User: The target is the tRNA methyltransferase TrmO from Gammaproteobacteria.

Target sequence: MGLAALPGPASLAEGAADVVYAIRPIGWIRKDDDRTLIEVDERYQPALLGVEALDAIWVLYWFDRNDTPQQRAILQVHPRGNPENPLRGVFATRAPVRPNLIAMSRCRVLSVDGNRIEIDAIDAFPDTPVLDIKP

Starting nanobody: QVQLVESGGGLVQAGGSLRLSCAASGRTLSSYTVGWFRQAPGKEREFVAVVDRTGGDTDYAHSVKGRFTISRDNAKNTVYLQMNSLKPEDTAVYYCAVLQNFDSASLNAYWGQGTQVTVSS

Structure prediction before any mutation:
């Protein structure tokens, strides 16, 4: 599957103004008692080589619970969820409503076991899809 | 799922203090942003305070700033709202909530059942 095209039932051609880049999950957030894990899809387990030696990683994840046209259309919010704060553009905030629902958090690496990375904490809900991991 | 229980509400005279607690069962709160909201009869639920997962960042509604303090004790798995200098207009059911993140407001929040605070003149 190429980055430039989406398959669809109507077989409509995608124009240049509607370029779409496809991203798929590489794993999911799991929260179990006091443990927080990134469960990486087994297909990508070889990509974890060397992660255990890192102190911390940036975890890029998807605000899947906000993935509606209405929420993706929101471009301004009151920061910190406080309606008394002046409006700010979503790119000046970490609001989960935004055009492309990419979140990021810096997390300490506690251990790596097979396809599972234990991290110190992340505010994502359980089962949140992870898009990418970077040092 | 997170199950939240608020406690510490009650009847208090104007000028008094109360400390609300929010505890979770089945899951730790230490991974989450937590907020306090309140709803007076016939009014919409309104933001009171929010604290990030570490306790390092907070924000407050203007009507409570300087009088209320949100804090957390992750070792006790509890978030607190210290309410000082209470006024009759603070009368409401107070809810704690696990929030999606520090900037999300109540969107996709998990709510507690609430605790009544009544401030008499």
């Amino acid at each position: 599957m190429g980055l430039a095209a989406l398959p669809g039932p109507a077989s409509l051609a995608e124009g240049a103004a509607d370029v779409v880049y496809a991203i798929r999950p590489i794993g999911w957030i799991r929260k179990d008692d006091d443990r927080t894990l990134i469960e990486v899809d087994e297909r990508y387990q070889p990509a974890l080589l060397g992660v255990e030696a890192l102190d911390a990683i940036w975890v890029l994840y998807w605000f899947d619970r906000n993935d509606t046209p209405q929420q993706r259309a929101i471009l301004q919010v009151h920061p910190r969820g406080n309606p008394e704060n002046p409006l700010r553009g979503v790119f000046a905030t970490r609001a989960p409503v935004r055009p492309n629902l990419i979140a990021m958090s810096r997390c300490r690496v506690l251990s790596v076991d097979g396809n599972r990375i234990e991290i110190d904490a992340i505010d994502a809900f359980p089962d949140t899809p992870v898009l990418d991991i970077k040092p | 799922q997170v199950q939240l229980v608020e406690s510490g509400g009650g009847l208090v005279q104007a000028g008094g203090s109360l400390r609300l607690s929010c505890a979770a069962s089945g899951r730790t709160l230490s991974s989450y942003t937590v907020g306090w909201f309140r709803q007076a009869p016939g009014k919409e639920r309104e933001f009171v305070a929010v604290v990030d997962r570490t306790g390092g960042d907070t924000d407050y509604a203007h009507s409570v700033k300087g009088r209320f303090t949100i804090s957390r004790d992750n070792a006790k798995n509890t978030v607190y709202l210290q309410m000082n200098s209470l006024k009759p207009e603070d009368t409401a059911v107070y809810y704690c909530a696990v929030l999606q993140n520090f900037d999300s407001a109540s969107l996709n929040a998990y709510w507690g059942q609430g605790t009544q605070v009544t401030v008499s003149s």

Every structure and effect on binding here is computed, with nothing measured by experiment. What does S104R/L107F do to the nanobody?

Model: It scores far below the starting design, which remains the current lead. Binder S104 and L107, both in CDR3, originally rest against target P96 and Q71, respectively. The variant cannot be placed reliably on the target, so no new contacts explain the drop.

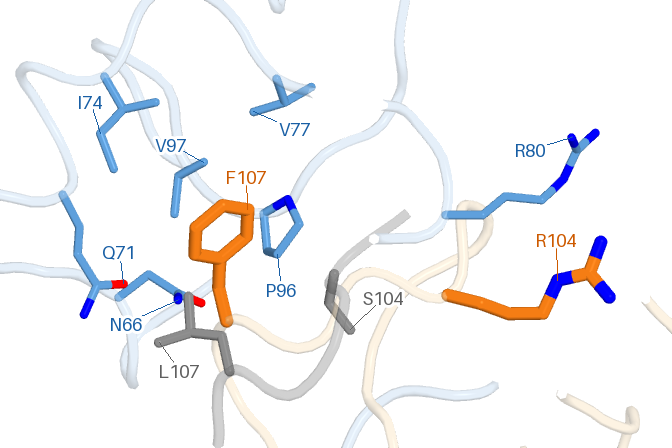
S104R/L107F is shown near target Q71, R80 and P96, with old side chains gray, new ones orange and target residues blue. These views use one predicted model apiece and draw its polar contacts as dashes; a bond that most other predictions lack is treated as absent in the text.

User: What about R27Y/F102H?

Model: The pair is predicted to be harmful. In CDR1, binder R27 lies against target K31 and hydrogen-bonds to its backbone, whereas tyrosine meets target P126 instead. In CDR3, the smaller, more polar histidine loses phenylalanine's packing on target R80. Either loss could matter.

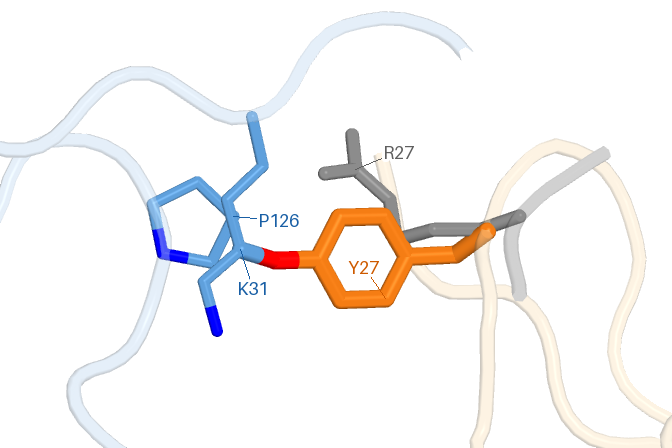
R27Y is shown with target K31 and P126.

User: How does L99A fare?

Model: It gives a better predicted binder and becomes the current lead. Leucine and alanine both only graze target F125, so the effect may be indirect, with a smaller side chain letting CDR3 settle differently. Binder Y32 and Q100 gain packing on target D123, and binder D57 forms a salt bridge with target R80, although Q100 lets go of target N66 and P96.

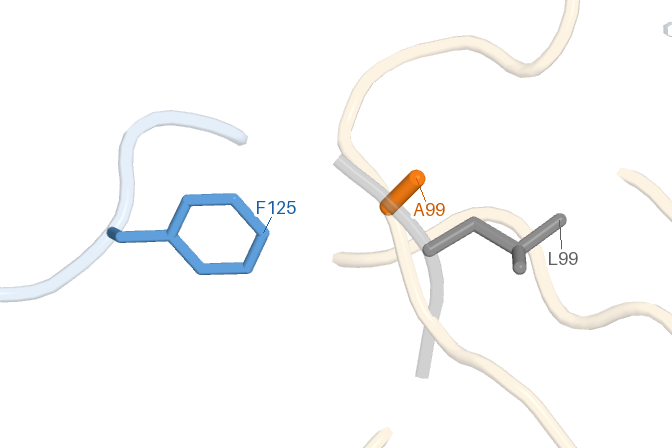
L99A is shown beside target F125.

User: And R27E/L107F on top of that?

Model: This step scores above the current lead, and both replacements carry forward. Binder position 27 goes from brushing target K31 and P126 to packing on P126, and a negative charge plausibly suits the nearby lysine. Binder F107 gives up leucine's contact with target Q71 and only skims target R80. Elsewhere, binder V98 gains packing on target F125. Neither replacement can be credited alone.

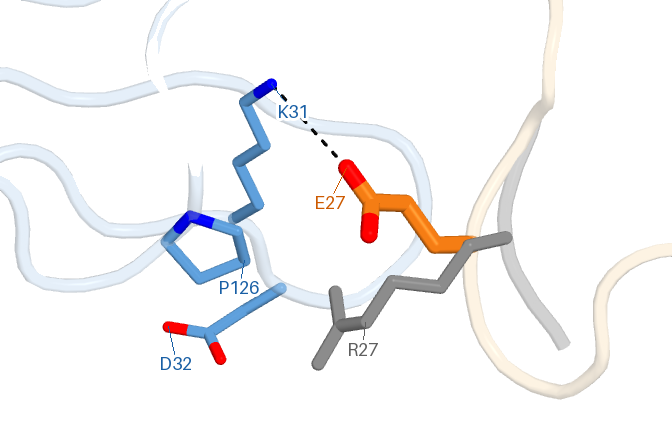
R27E is shown with target K31, D32 and P126.

User: What happens with D103W/N108H/Y110M?

Model: The combination is computed to be unfavorable. Tryptophan spreads over target V77 through R80, A95 and P96, but sacrifices aspartate's salt bridge and backbone hydrogen bond with R80. Binder H108 loses the hydrogen bonds to target N66 and Q71, while binder M110 keeps target F125 but loses the bond to target R65. Extra packing apparently does not make up for these polar contacts.

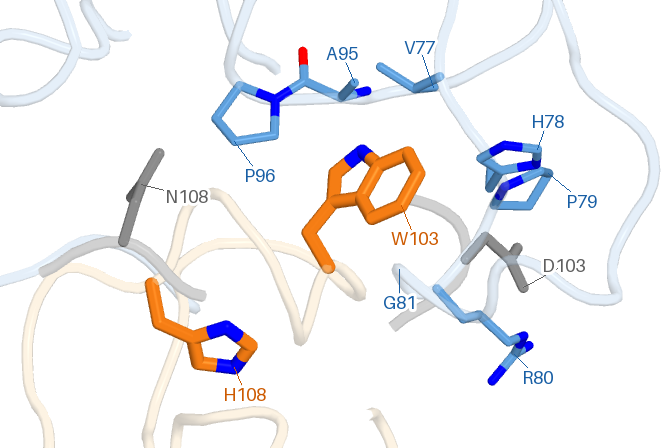
D103W/N108H is shown near target R80, A95 and P96, with the old binder overlaid on the new pose.

User: What does S31R do?

Model: It makes a much poorer predicted binder. The CDR1 serine lightly touches target K31, I122 and D123, and arginine makes equally faint contact with target D120, I122 and D123, forming no salt bridge. Binder A109 loses its packing on target R65, but the contacts do not explain so large a drop.

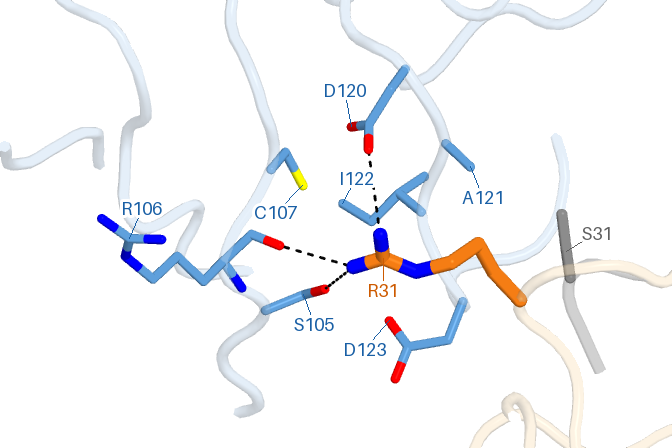
S31R is shown with target D120, I122 and D123.

User: How about D52S/D103E/N108E?

Model: These replacements are predicted to be helpful together and join the current lead. Binder E103, one carbon longer than aspartate, keeps the salt bridge and backbone hydrogen bond with target R80 and adds packing against it. Binder E108 keeps the hydrogen bond to target N66 and trades the one to target Q71 for packing. Binder Q100 also gains a hydrogen bond to target Y61. Position 52 in CDR2 has no lasting contact either way, though its share of the effect cannot be separated.

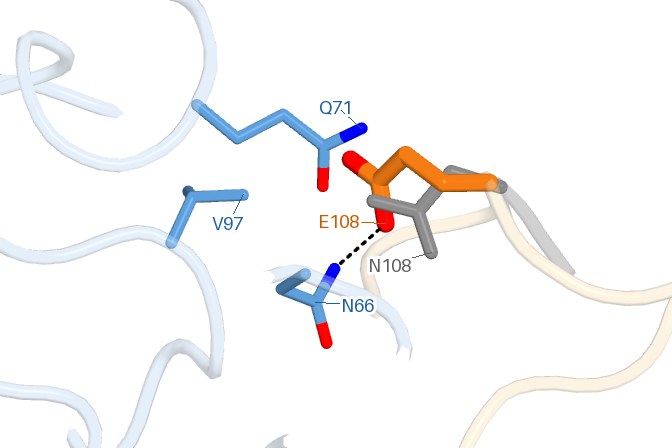
N108E is shown with target N66, Q71 and V97.

User: What comes of Y32M/S104K?

Model: It scores far below the current lead and has no dependable pose. Beforehand, binder Y32 hydrogen-bonds to target K31 and lies against target F125, while binder S104 nestles against target R94 and A95, bonding to the R94 backbone. Both steps placing a long, positive side chain at 104 leave the pose uncertain, which suggests crowding or repulsion, but each includes another replacement.

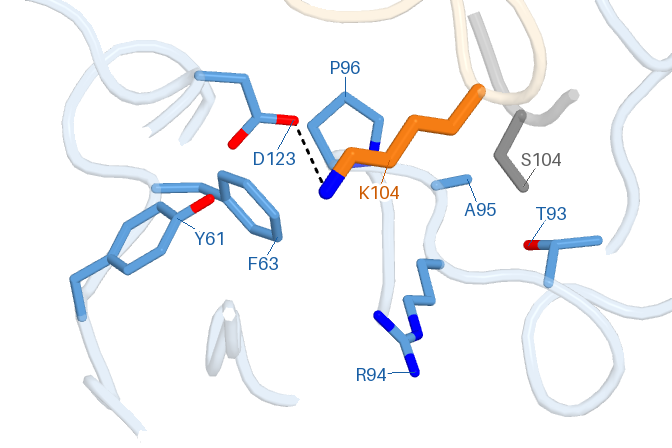
S104K is shown with target R94, A95 and P96.

User: And Q100F?

Model: That is computed to be strongly unfavorable. The CDR3 glutamine fits against target F63, D123 and F125 while hydrogen-bonding to target Y61 and the D123 backbone. Phenylalanine contacts target F63, P96, A124 and F125, but its ring can make neither bond. Despite its aromatic neighbors, this site seems to need a polar tip.

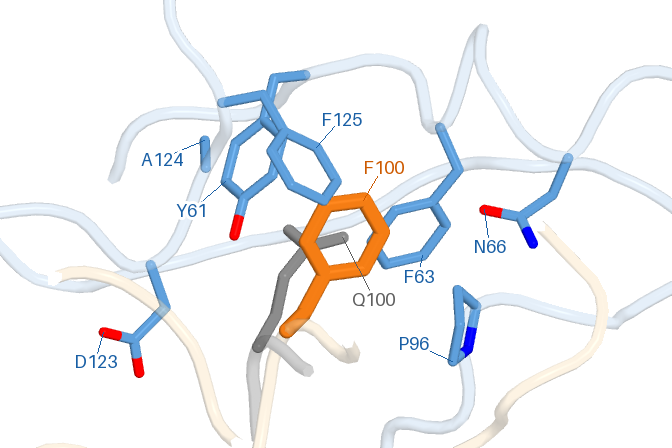
Q100F is shown among target Y61, F63, D123 and F125.

User: What is the effect of Y32W/A105V?

Model: The result is a far poorer predicted binder, and the pose shifts. Tryptophan keeps target F125 but loses tyrosine's hydrogen bond to target K31. Binder A105 sits against target R80 and shares a backbone hydrogen bond with target G81, whereas the branched valine meets target I74 and V97 instead. This step alone cannot divide the blame.

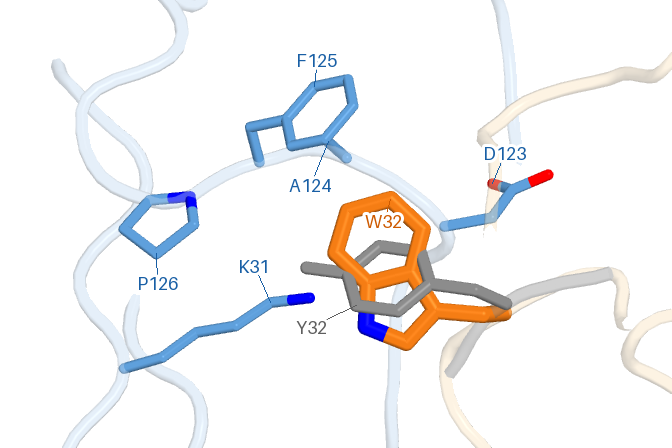
Y32W is shown with target K31, A124 and F125.

User: What about Y32W by itself?

Model: Alone, it also scores far below the current lead. The larger ring covers target D123, A124 and F125, but the bond to target K31 is again missing, and binder E27 comes off target P126. Tryptophan is therefore enough for a large predicted loss, leaving valine's own effect unknown.

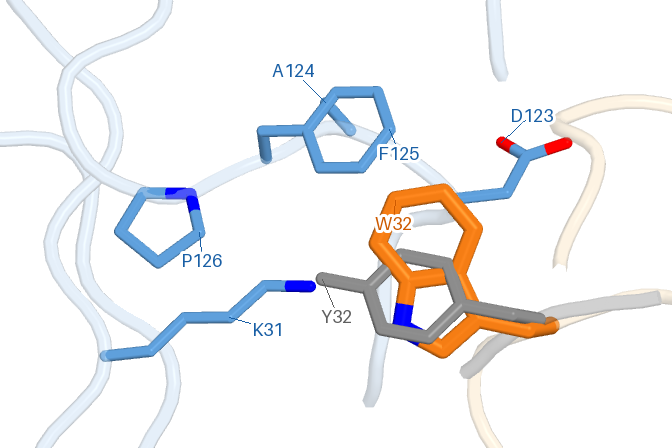
Y32W is shown with target K31, D123, F125 and P126.

User: How does A105S do?

Model: It is predicted to be very harmful. Serine only brushes target H78 and G81, losing alanine's packing on target R80 and its backbone bond with G81. The salt bridge from binder D59 to target R80 disappears too. A close fit against this loop may leave little room even for an added hydroxyl.

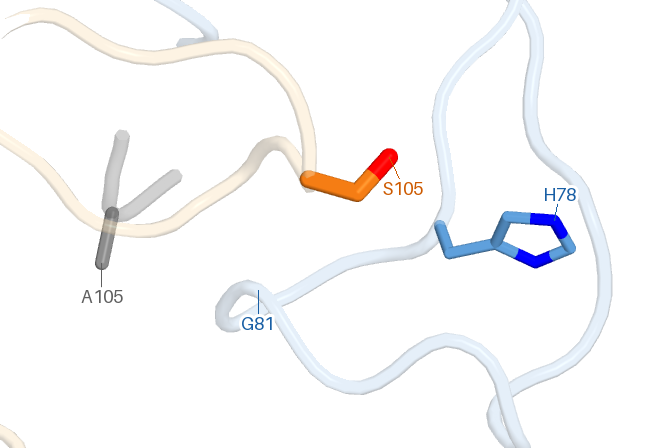
A105S is shown near target H78 and G81, with the old binder overlaid on the new pose.

User: And V50L?

Model: This CDR2 replacement scores far below the current lead. Leucine presses against target R80, which valine hardly reaches, and binder A109 loses contact with target R65. The added bulk might disturb an arginine already engaged by several binder residues, but the contacts give no clear cause.

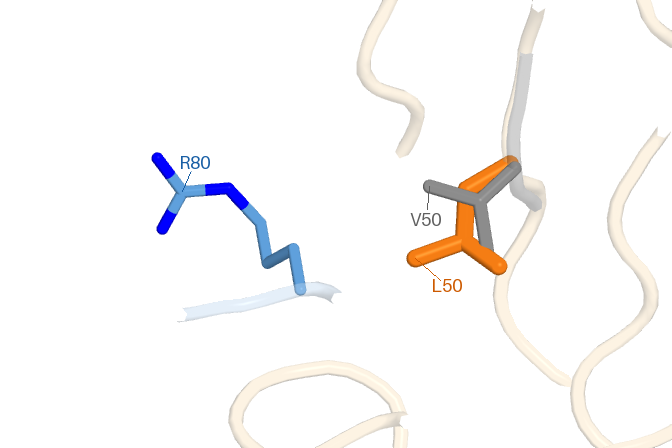
V50L is shown beside target R80.

User: What does Y32Q/S106H/Y110F give?

Model: It gives a much poorer predicted binder. Binder Q32 stays on target F125 but hydrogen-bonds to the target's D123 backbone instead of K31. Binder H106 adds target V97 to serine's contact with target P96. Binder F110, lacking the hydroxyl, loses the hydrogen bond to target R65, and its packing on F125 goes too. Losing either tyrosine could contribute, and histidine cannot be ruled out.

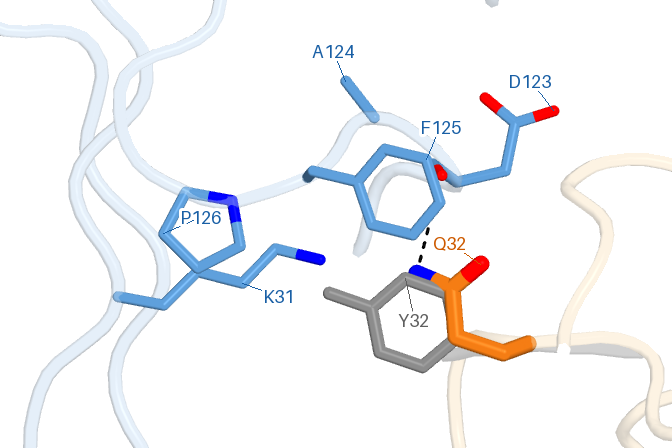
Y32Q is shown with target K31, D123 and F125.

User: How about E27R/R53L/Q100E?

Model: The set is computed to be highly unfavorable, and no trustworthy pose emerges. In the current lead, binder E27 forms a salt bridge with target K31, binder R53 grazes target A121, and binder Q100 bonds to the target's D123 backbone. The replacements could set like charges beside both K31 and D123, though that is only an inference from the old contacts.

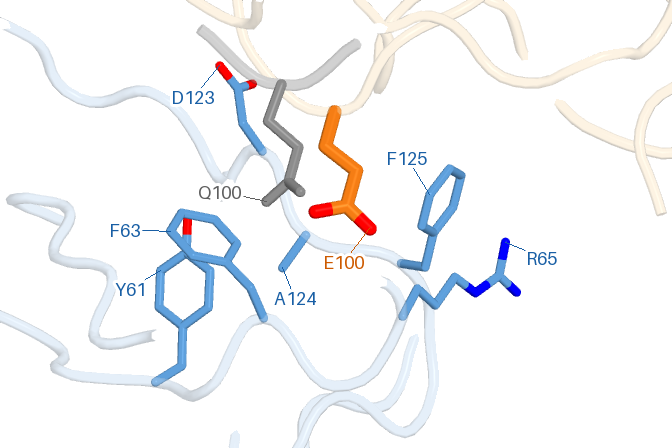
Q100E is shown with target Y61, F63, D123 and F125.

User: What happens with Y32L?

Model: It is predicted to be very harmful. Leucine retains packing on target F125 but cannot hydrogen-bond to target K31. Binder S31 picks up a bond to that lysine, yet binder Q100 and E108 lose theirs to target Y61 and N66. Together with Y32W, this suggests that hydrophobic contact cannot substitute for tyrosine's shape and hydroxyl.

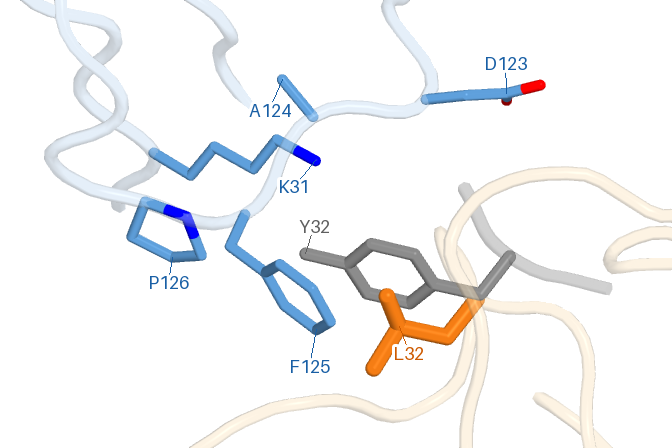
Y32L is shown with target K31 and F125.

User: Which design is best overall, and what does this target want?

Model: The best carries R27E/D52S/L99A/D103E/L107F/N108E and scores far above the start, with a confidently modelled interface.

Final sequence: QVQLVESGGGLVQAGGSLRLSCAASGETLSSYTVGWFRQAPGKEREFVAVVSRTGGDTDYAHSVKGRFTISRDNAKNTVYLQMNSLKPEDTAVYYCAVAQNFESASFEAYWGQGTQVTVSS

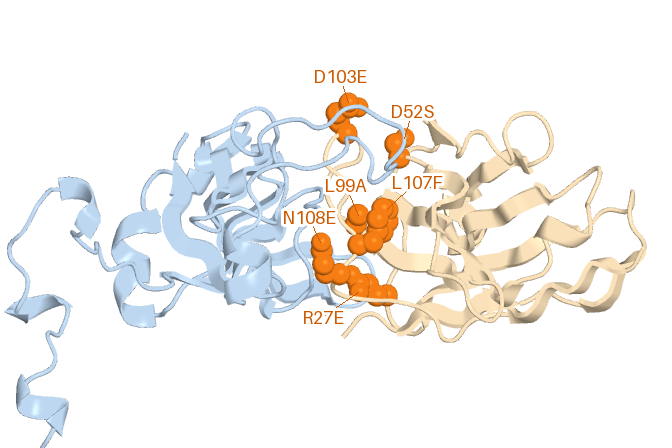
The whole final complex is shown with the target pale blue, the binder pale orange and side chains that differ from the start as orange spheres.

The predictions favor acidic binder residues facing the target's positive charges: E27 at target K31, and D59 and E103 at target R80. Around target F125, they favor side chains that both pack and hydrogen-bond, with binder Y32 bonding to target K31, binder Q100 to target Y61 and D123, and binder Y110 to target R65. Binder E108 adds a bond to target N66, while framework F47, Y60 and H62 hold the target loop from G81 to E84.

Small residues are favored at binder 99 and 105, both alanine, and probably at 104, a serine. The predictions argue against arginine at binder 31, leucine at 50 and, less certainly, long positive side chains at 104. More broadly, they discourage trading a well-placed hydrogen bond or salt bridge for extra hydrophobic surface.